# Fitting an antibody to a helix-turn-helix domain

A phenylalanine sits on one helix of our target, a Cro/C1-type helix-turn-helix domain protein, with a lysine and an arginine about a turn away. Elsewhere in the site, acidic residues flank a short loop containing a glycine.

Target sequence: MTTTYKKARLRAKLKLADASEIIGIDEKDLGRIEKGIVKPSLFILKRMAYKYRVTTDYLLGVQL

The binder is an antibody Fv, starting from these heavy and light chains: VH: QVQLQQSGPRLVRPSQTLSLTCAISGDPSSSRARIRSWIRQSPSRGLEWLGRTYIRVSGYDDYAVSVKSRITVNPDTSRNQFTLQLNSVTPEDTALYYCARVVSYSLQPSFIFDYWGQGTLVTVSS VL: QSALTQPASVSGSPGQSITISCTGTSSDFGDYDVVSWYQQHPDKAPKVLLYEDSKRASGVSSRFSGSKSGNTASLTISGLQAEDQADYHCSSVLFPITTVFGGGTKLTVL

In silico complex, binder last:
């Protein structure tokens, strides 16, 4: 299944390696976040939202 | 050994554009440090980060708020170089300018300057 | 107006231990911000000493150690040597992308 983290990256048209650089984490760890193995810190979650130009609610799968 | 070598003029007149070049040599071919940055230092303001570029991705460069309207950092990967352009300079832009290589590590939000250029003292004066 | 506050100077004698502080506001250090430390000798570029609060860069002596508690990070130099006389700068990243430096601390070895 494709997580909302991965969907956000693909929507931004970013390769995993390129996304990890602009977010400021290792590529393996971004991959683990996208697979649901590791949770991002709040700081990294907010930076993902900033860089991908989406809301944190979108990344967390919160529908209002 | 990774070395960053800076070049560019040392005197710039007010209202002109400051342009500096940083060339990188000795970097391992498998290096994952693909972020480049400019920092300046003055007695009154200390170290001041100016901006960073991501050499694999366009459109994501980060700039300090204080210079965002006037600054551009451009990579030139074919020559293993990157440049700083700072438009419309004033005497307050007089500083020692450094280029640096940047690394970030897993799960921790950091941009670490692991190698620095030798520094270029730029004076902005009539 | 640095977001990170360091003492302007500290001093110590050879063989002693000294500590340099780096303090931000709660919003500046947030629960997720890590601190780096740089050593700068006169007329030289800075050199990274520590990252992620306490991890030593390659080739850095174990005499240099770091910690962070609350909104204050600390660099400790044990077994002080004459070569340790330099300026020391802390650094962090403020959300979303801004790198900031402390004002710097001049260490004098007496």
């Amino acid at each position: 299944m494709t997580t909302t983290y991965k969907k956000a990256r693909l929507r931004a048209k970013l390769k995993l390696a390129d996304a990890s650089e602009i977010i400021g984490i290792d590529e393996k760890d971004l991959g683990r976040i996208e697979k649901g193995i590791v949770k991002p810190s709040l700081f990294i979650l907010k930076r993902m939202a900033y860089k991908y130009r989406v809301t944190t609610d979108y990344l967390l799968g919160v529908q209002l | 050994q990774v070395q960053l070598q800076q070049s560019g003029p040392r005197l710039v007149r007010p209202s002109q554009t400051l342009s500096l070049t940083c060339a990188i040599s000795g970097d391992p071919s498998s290096s994952r440090a693909r972020i480049r940055s400019w920092i300046r230092q003055s007695p009154s303001r200390g170290l001041e980060w100016l901006g960073r570029t991501y050499i694999r991705v366009s459109g994501y460069d980060d700039y300090a708020v204080s210079v965002k309207s006037r600054i551009t950092v451009n990579p030139d990967t074919s020559r293993n170089q990157f440049t700083l352009q700072l438009n419309s300079v004033t005497p307050e832009d007089t500083a020692l300018y450094y280029c640096a290589r940047v690394v970030s590590y897993s799960l921790q939000p950091s941009f670490i300057f692991d190698y620095w250029g030798q520094g270029t003292l730029v004076t902005v004066s009539s | 107006q640095s977001a990170l506050t360091q003492p302007a100077s500290v001093s110590g004698s050879p063989g002693q231990s000294i500590t340099i502080s780096c303090t931000g506001t709660s919003s500046d250090f947030g629960d997720y911000d890590v601190v780096s430390w740089y050593q700068q000798h006169p007329d030289k570029a800075p050199k990274v000493l520590l990252y992620e609060d306490s991890k030593r860069a390659s080739g850095v002596s174990s005499r240099f150690s770091g910690s962070k508690s609350g909104n204050t990070a600390s660099l400790t130099i044990s077994g002080l040597q004459a070569e340790d006389q330099a300026d020391y700068h802390c650094s962090s990243v403020l959300f979303p992308i801004t790198t900031v430096f402390g004002g710097g601390t001049k260490l004098t070895v007496l």

All structures and binding effects here come from computation, not from experiment. Residues are numbered sequentially along each chain, and each mutant is compared with the parent, meaning the best design so far.

## The light chain's edge and heavy CDR-H1 and CDR-H2

Problem: What is the expected effect of light D33E with light L94Y?

Solution: Binding is expected to stay about the same. Light 33 rests against target F43 with either acid, and light 94 only grazes that ring before and after. The parent stays.

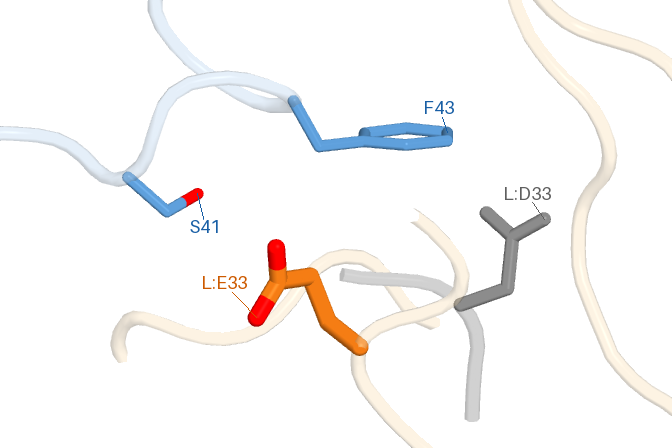
Light D33E beside target S41 and F43, with the old side chain gray, the new one orange and target residues blue. Dashes in these pictures mark polar contacts in a single prediction; some don't hold up in repeat predictions, and the text doesn't count them.

Problem: Would heavy Y60R make a stronger or weaker binder?

Solution: Weaker, by prediction, so it is dropped. The tyrosine lies against target L14, I22 and K51. Arginine keeps the first two contacts and hydrogen-bonds to the K51 backbone, but no longer packs against that lysine. A positive charge may be unwelcome beside it.

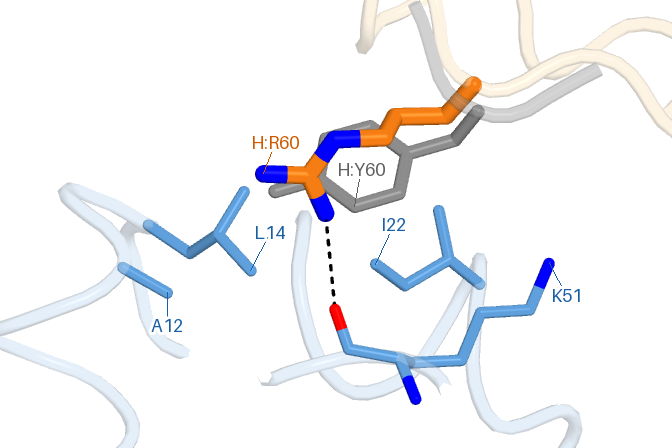
Heavy Y60R with target L14, I22 and K51.

Problem: Does heavy R34N with light L94R compromise recognition of the target?

Solution: No, predicted recognition is essentially unaffected. Heavy N34 stays against target E21 and adds a hydrogen bond to it, while light 94 loses its faint touch on target F43. Neither substitution is kept.

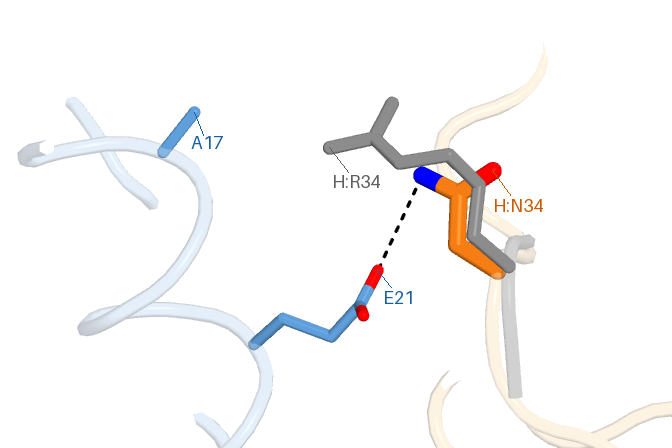
Heavy R34N with target A17 and E21.

Problem: How is heavy V57Y expected to affect binding?

Solution: It is expected to diminish binding, so valine stays. Valine sits against target D18; tyrosine keeps that contact, adds a hydrogen bond there and reaches target L14. These extra contacts do not explain the loss.

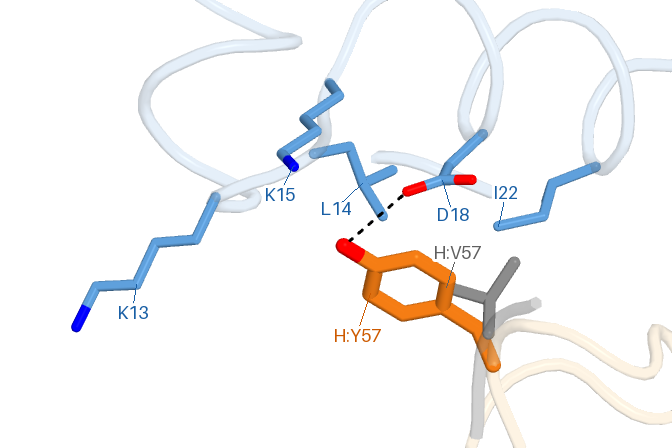
Heavy V57Y with target L14, D18 and I22.

Problem: With light Y32N, is the binder stronger or weaker?

Solution: Neither; it is predicted to be comparable, and the parent stands. A glancing contact with target F43 becomes an equally faint one with target L42, suggesting that this ring contributes little.

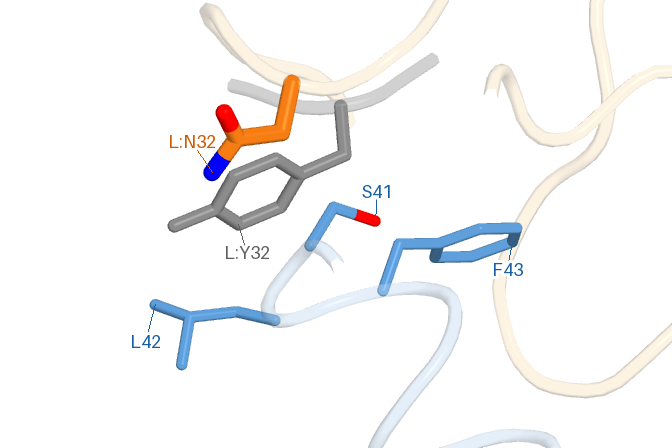
Light Y32N with target L42 and F43.

Problem: Do heavy Y60E and light I97V compromise recognition?

Solution: No, modelled recognition is about the same, and neither is adopted. Glutamate gives up packing against target L14 and K51 but forms a salt bridge with K51, which may compensate in a way arginine cannot. The smaller light V97 still meets target Y50.

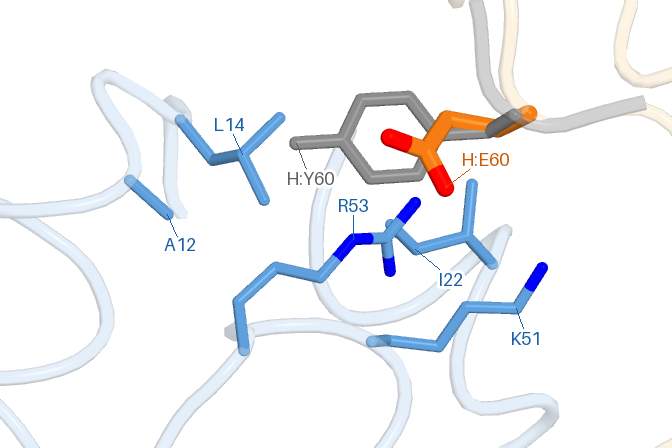
Heavy Y60E with target L14, I22 and K51.

Problem: What should we expect from heavy S58P with light Y32N?

Solution: No real change in predicted binding. Heavy 58 has no lasting target contact as either residue. Light 32 and neighbouring light D33 both lose touch with target F43, apparently at little cost. The parent is retained.

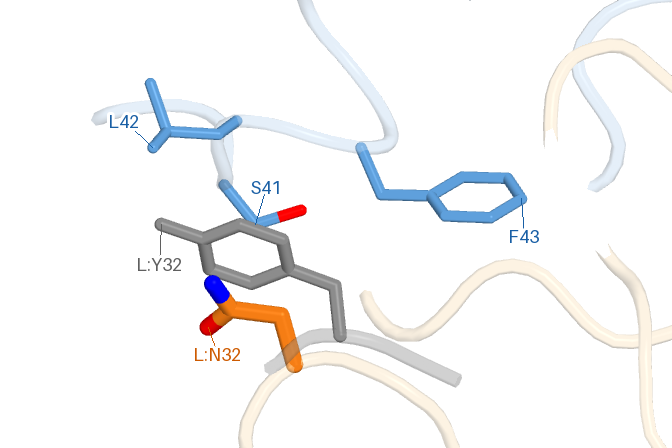
Light Y32N with target S41, L42 and F43.

## CDR-H3, CDR-L3 and CDR-H2 against the helices and loop

Problem: Would heavy P109F with light V93L give a stronger or weaker binder?

Solution: Stronger, by prediction, and this mutant becomes the parent. Heavy F109 keeps proline's contacts with target F43 and I44 and adds I23, G24 and R47. Light L93 holds target F43 and also reaches R47, whose long side chain offers a nonpolar stretch to lean on. This pair alone cannot tell us which substitution helps.

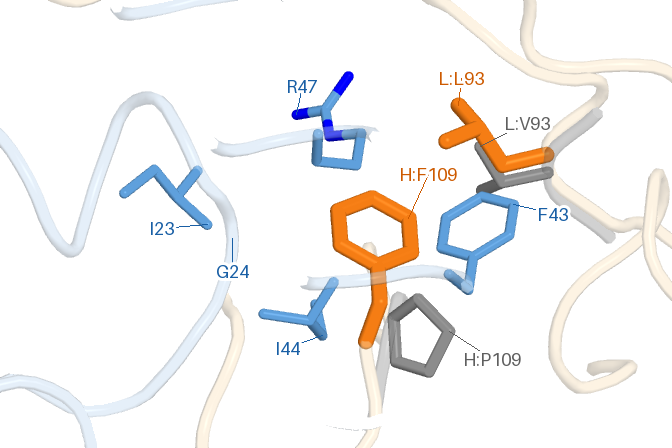
Heavy P109F and light V93L with target G24, F43, I44 and R47.

Problem: Does heavy Y54F compromise recognition?

Solution: Yes, predicted recognition suffers, so tyrosine stays. Both rings lie against target E21 and I22, so packing does not account for the difference. The hydroxyl may suit these charged surroundings better than a bare ring edge.

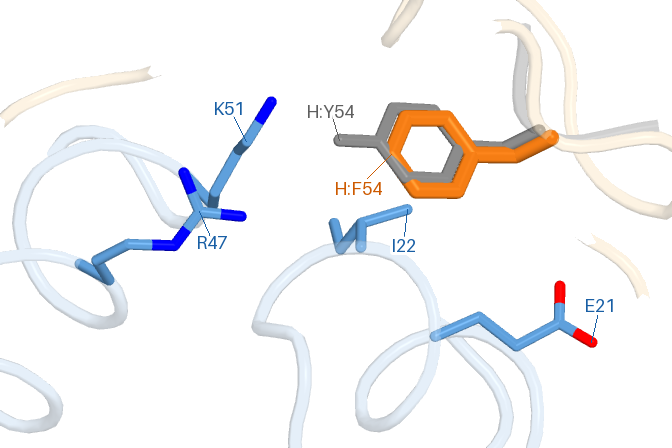
Heavy Y54F with target E21, I22, R47 and K51.

Problem: What is the expected effect of heavy S104V with heavy Y105G?

Solution: The pair is expected to enhance binding, and both carry forward. Valine gives up serine's hydrogen bond to the target G24 backbone but spreads its packing from G24 to E21 and I25. At heavy 105, a tyrosine that skims target D26 becomes a glycine bonded to it backbone to backbone. Together they may let CDR-H3 lie closer along the target loop.

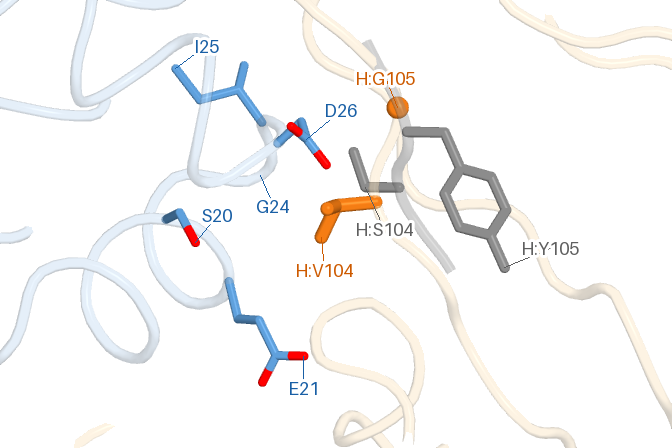
Heavy S104V and Y105G with target E21, G24, I25 and D26.

Problem: If we make heavy F109Y and light L93V, is the result stronger or weaker?

Solution: Weaker in the model, so the parent holds. Heavy 109 contacts target G24, F43, I44 and R47 with either ring, whereas light V93 loses R47 and only brushes F43. The shorter light side chain is a plausible cause, though the added hydroxyl could also matter.

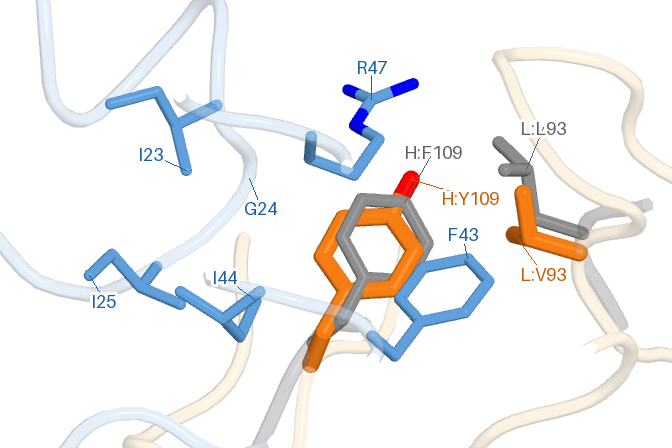
Heavy F109Y and light L93V with target G24, F43, I44 and R47.

Problem: Does heavy Y54R compromise recognition?

Solution: Yes, predicted recognition falls sharply, and the substitution is rejected. Arginine keeps target I22 but loses E21 and brings its charge close to target R47 and K51, so repulsion is a likely cause. Heavy V104 also loses contact with target I25.

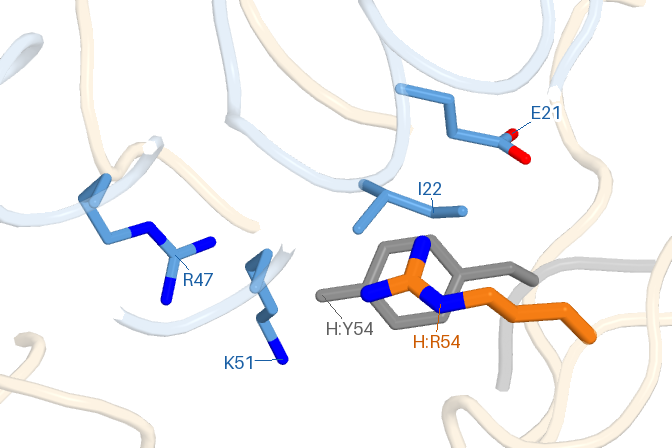
Heavy Y54R with target E21, I22, R47 and K51.

## CDR-H3 and CDR-L3 from the glycine loop to target Y50

Problem: How are heavy S106L and light I97Q expected to affect binding?

Solution: They are expected to diminish it greatly, and neither is kept. Heavy 106 makes only marginal contact around target D26 and D29 either way. Light Q97 replaces packing against target Y50 with a hydrogen bond. Losing that nonpolar cover may be costly, but the two substitutions are not separated.

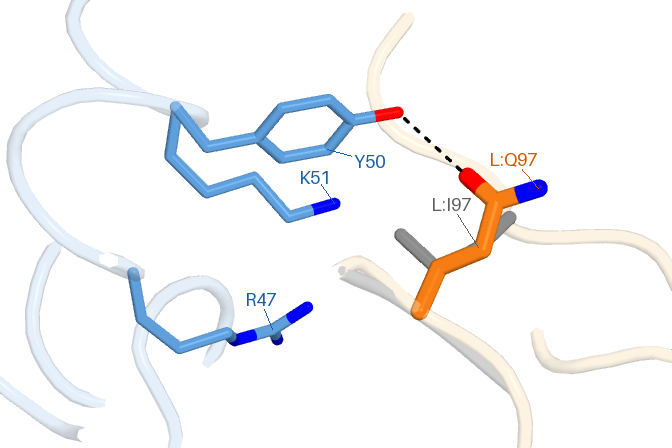
Light I97Q with target R47, Y50 and K51.

Problem: Would heavy V104F with light P96E bind more strongly or more weakly?

Solution: Far more weakly, by prediction, so the parent stays. Heavy F104 keeps target G24 and I25 but loses E21. Light E96 leaves target Y50 for F43 and a salt bridge with K46. Nearby, heavy F111 comes off target G24 and light F95 off K46, so either substitution may be unsettling its loop.

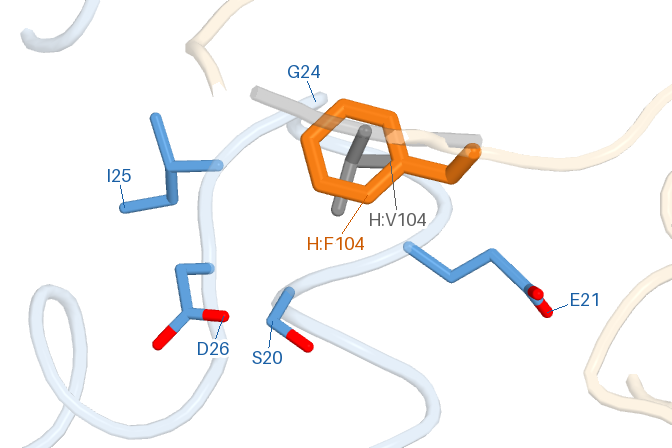
Heavy V104F with target E21, G24 and I25.

Problem: Do heavy V104W and light L93Q compromise recognition?

Solution: Yes, modelled recognition declines, and both are discarded. Tryptophan keeps valine's contacts and adds a hydrogen bond to the target I25 backbone, while glutamine lets go of target F43 and R47. That again points to light L93, although bulk at heavy 104 may share the blame.

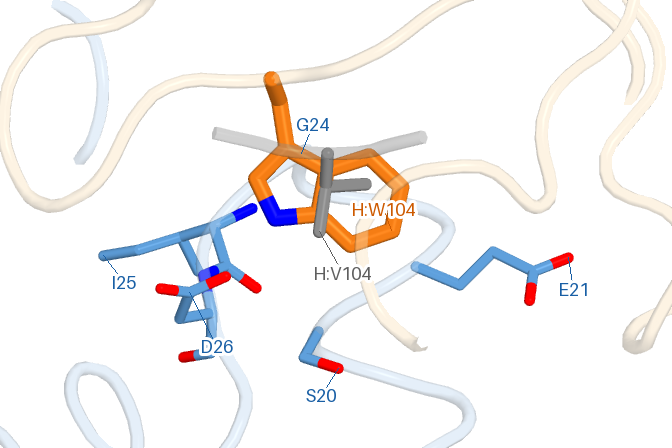
Heavy V104W with target E21, G24 and I25.

Problem: What is the expected effect of heavy F109P?

Solution: It is expected to enhance binding, and this mutant becomes the parent. The restored proline keeps target F43, I44 and R47 and trades G24 for I25. Farther off, heavy R32 gains a salt bridge with target E27, and heavy R34 gains one with D18 plus a hydrogen bond to the A17 backbone. Since proline is favored here, the earlier paired gain plausibly comes from light V93L, though CDR-H3 has changed in between.

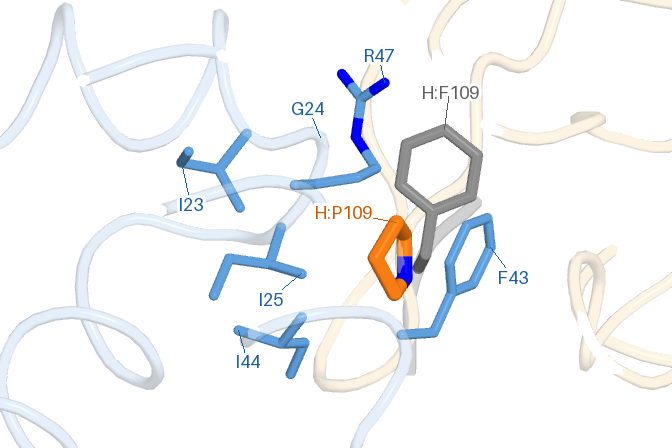
Heavy F109P with target G24, I25, F43, I44 and R47.

## The whole interface

The best design carries heavy S104V, heavy Y105G and light V93L. It is predicted to bind far better than the start, and its interface is modelled with confidence.

Final sequences: VH: QVQLQQSGPRLVRPSQTLSLTCAISGDPSSSRARIRSWIRQSPSRGLEWLGRTYIRVSGYDDYAVSVKSRITVNPDTSRNQFTLQLNSVTPEDTALYYCARVVVGSLQPSFIFDYWGQGTLVTVSS VL: QSALTQPASVSGSPGQSITISCTGTSSDFGDYDVVSWYQQHPDKAPKVLLYEDSKRASGVSSRFSGSKSGNTASLTISGLQAEDQADYHCSSLLFPITTVFGGGTKLTVL

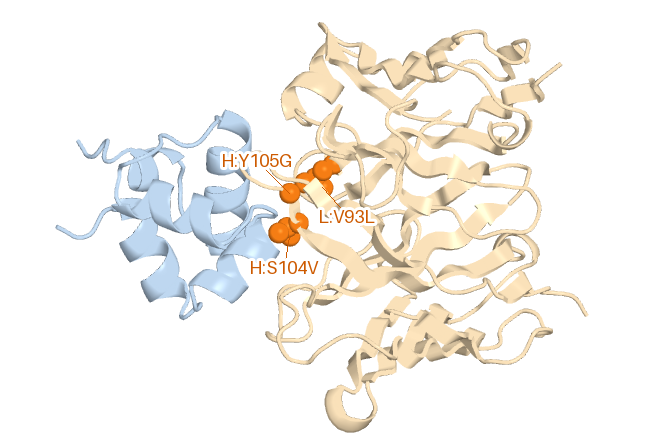
The final complex, with the target pale blue, the binder pale orange and side chains that differ from the start as orange spheres.

Around target F43, R47 and Y50, the predictions favor nonpolar packing: leucine at light 93, proline at heavy 109, and light F95 and P96 followed by an aliphatic residue at light 97. Along target G24 to D26, they favor valine at heavy 104 paired with glycine at heavy 105, in a loop that bonds backbone to backbone. Against target D18, E21 and I22, they prefer tyrosine at heavy 54 and a compact valine at heavy 57. Heavy R32, R34 and D62 supply the modelled salt bridges.

The predictions disfavor arginine at heavy 54 or 60, near the target's basic residues, and removing the heavy Y54 hydroxyl. With less certainty, because these substitutions come in pairs, they also disfavor large aromatics at heavy 104 and polar side chains at light 93, 96 or 97.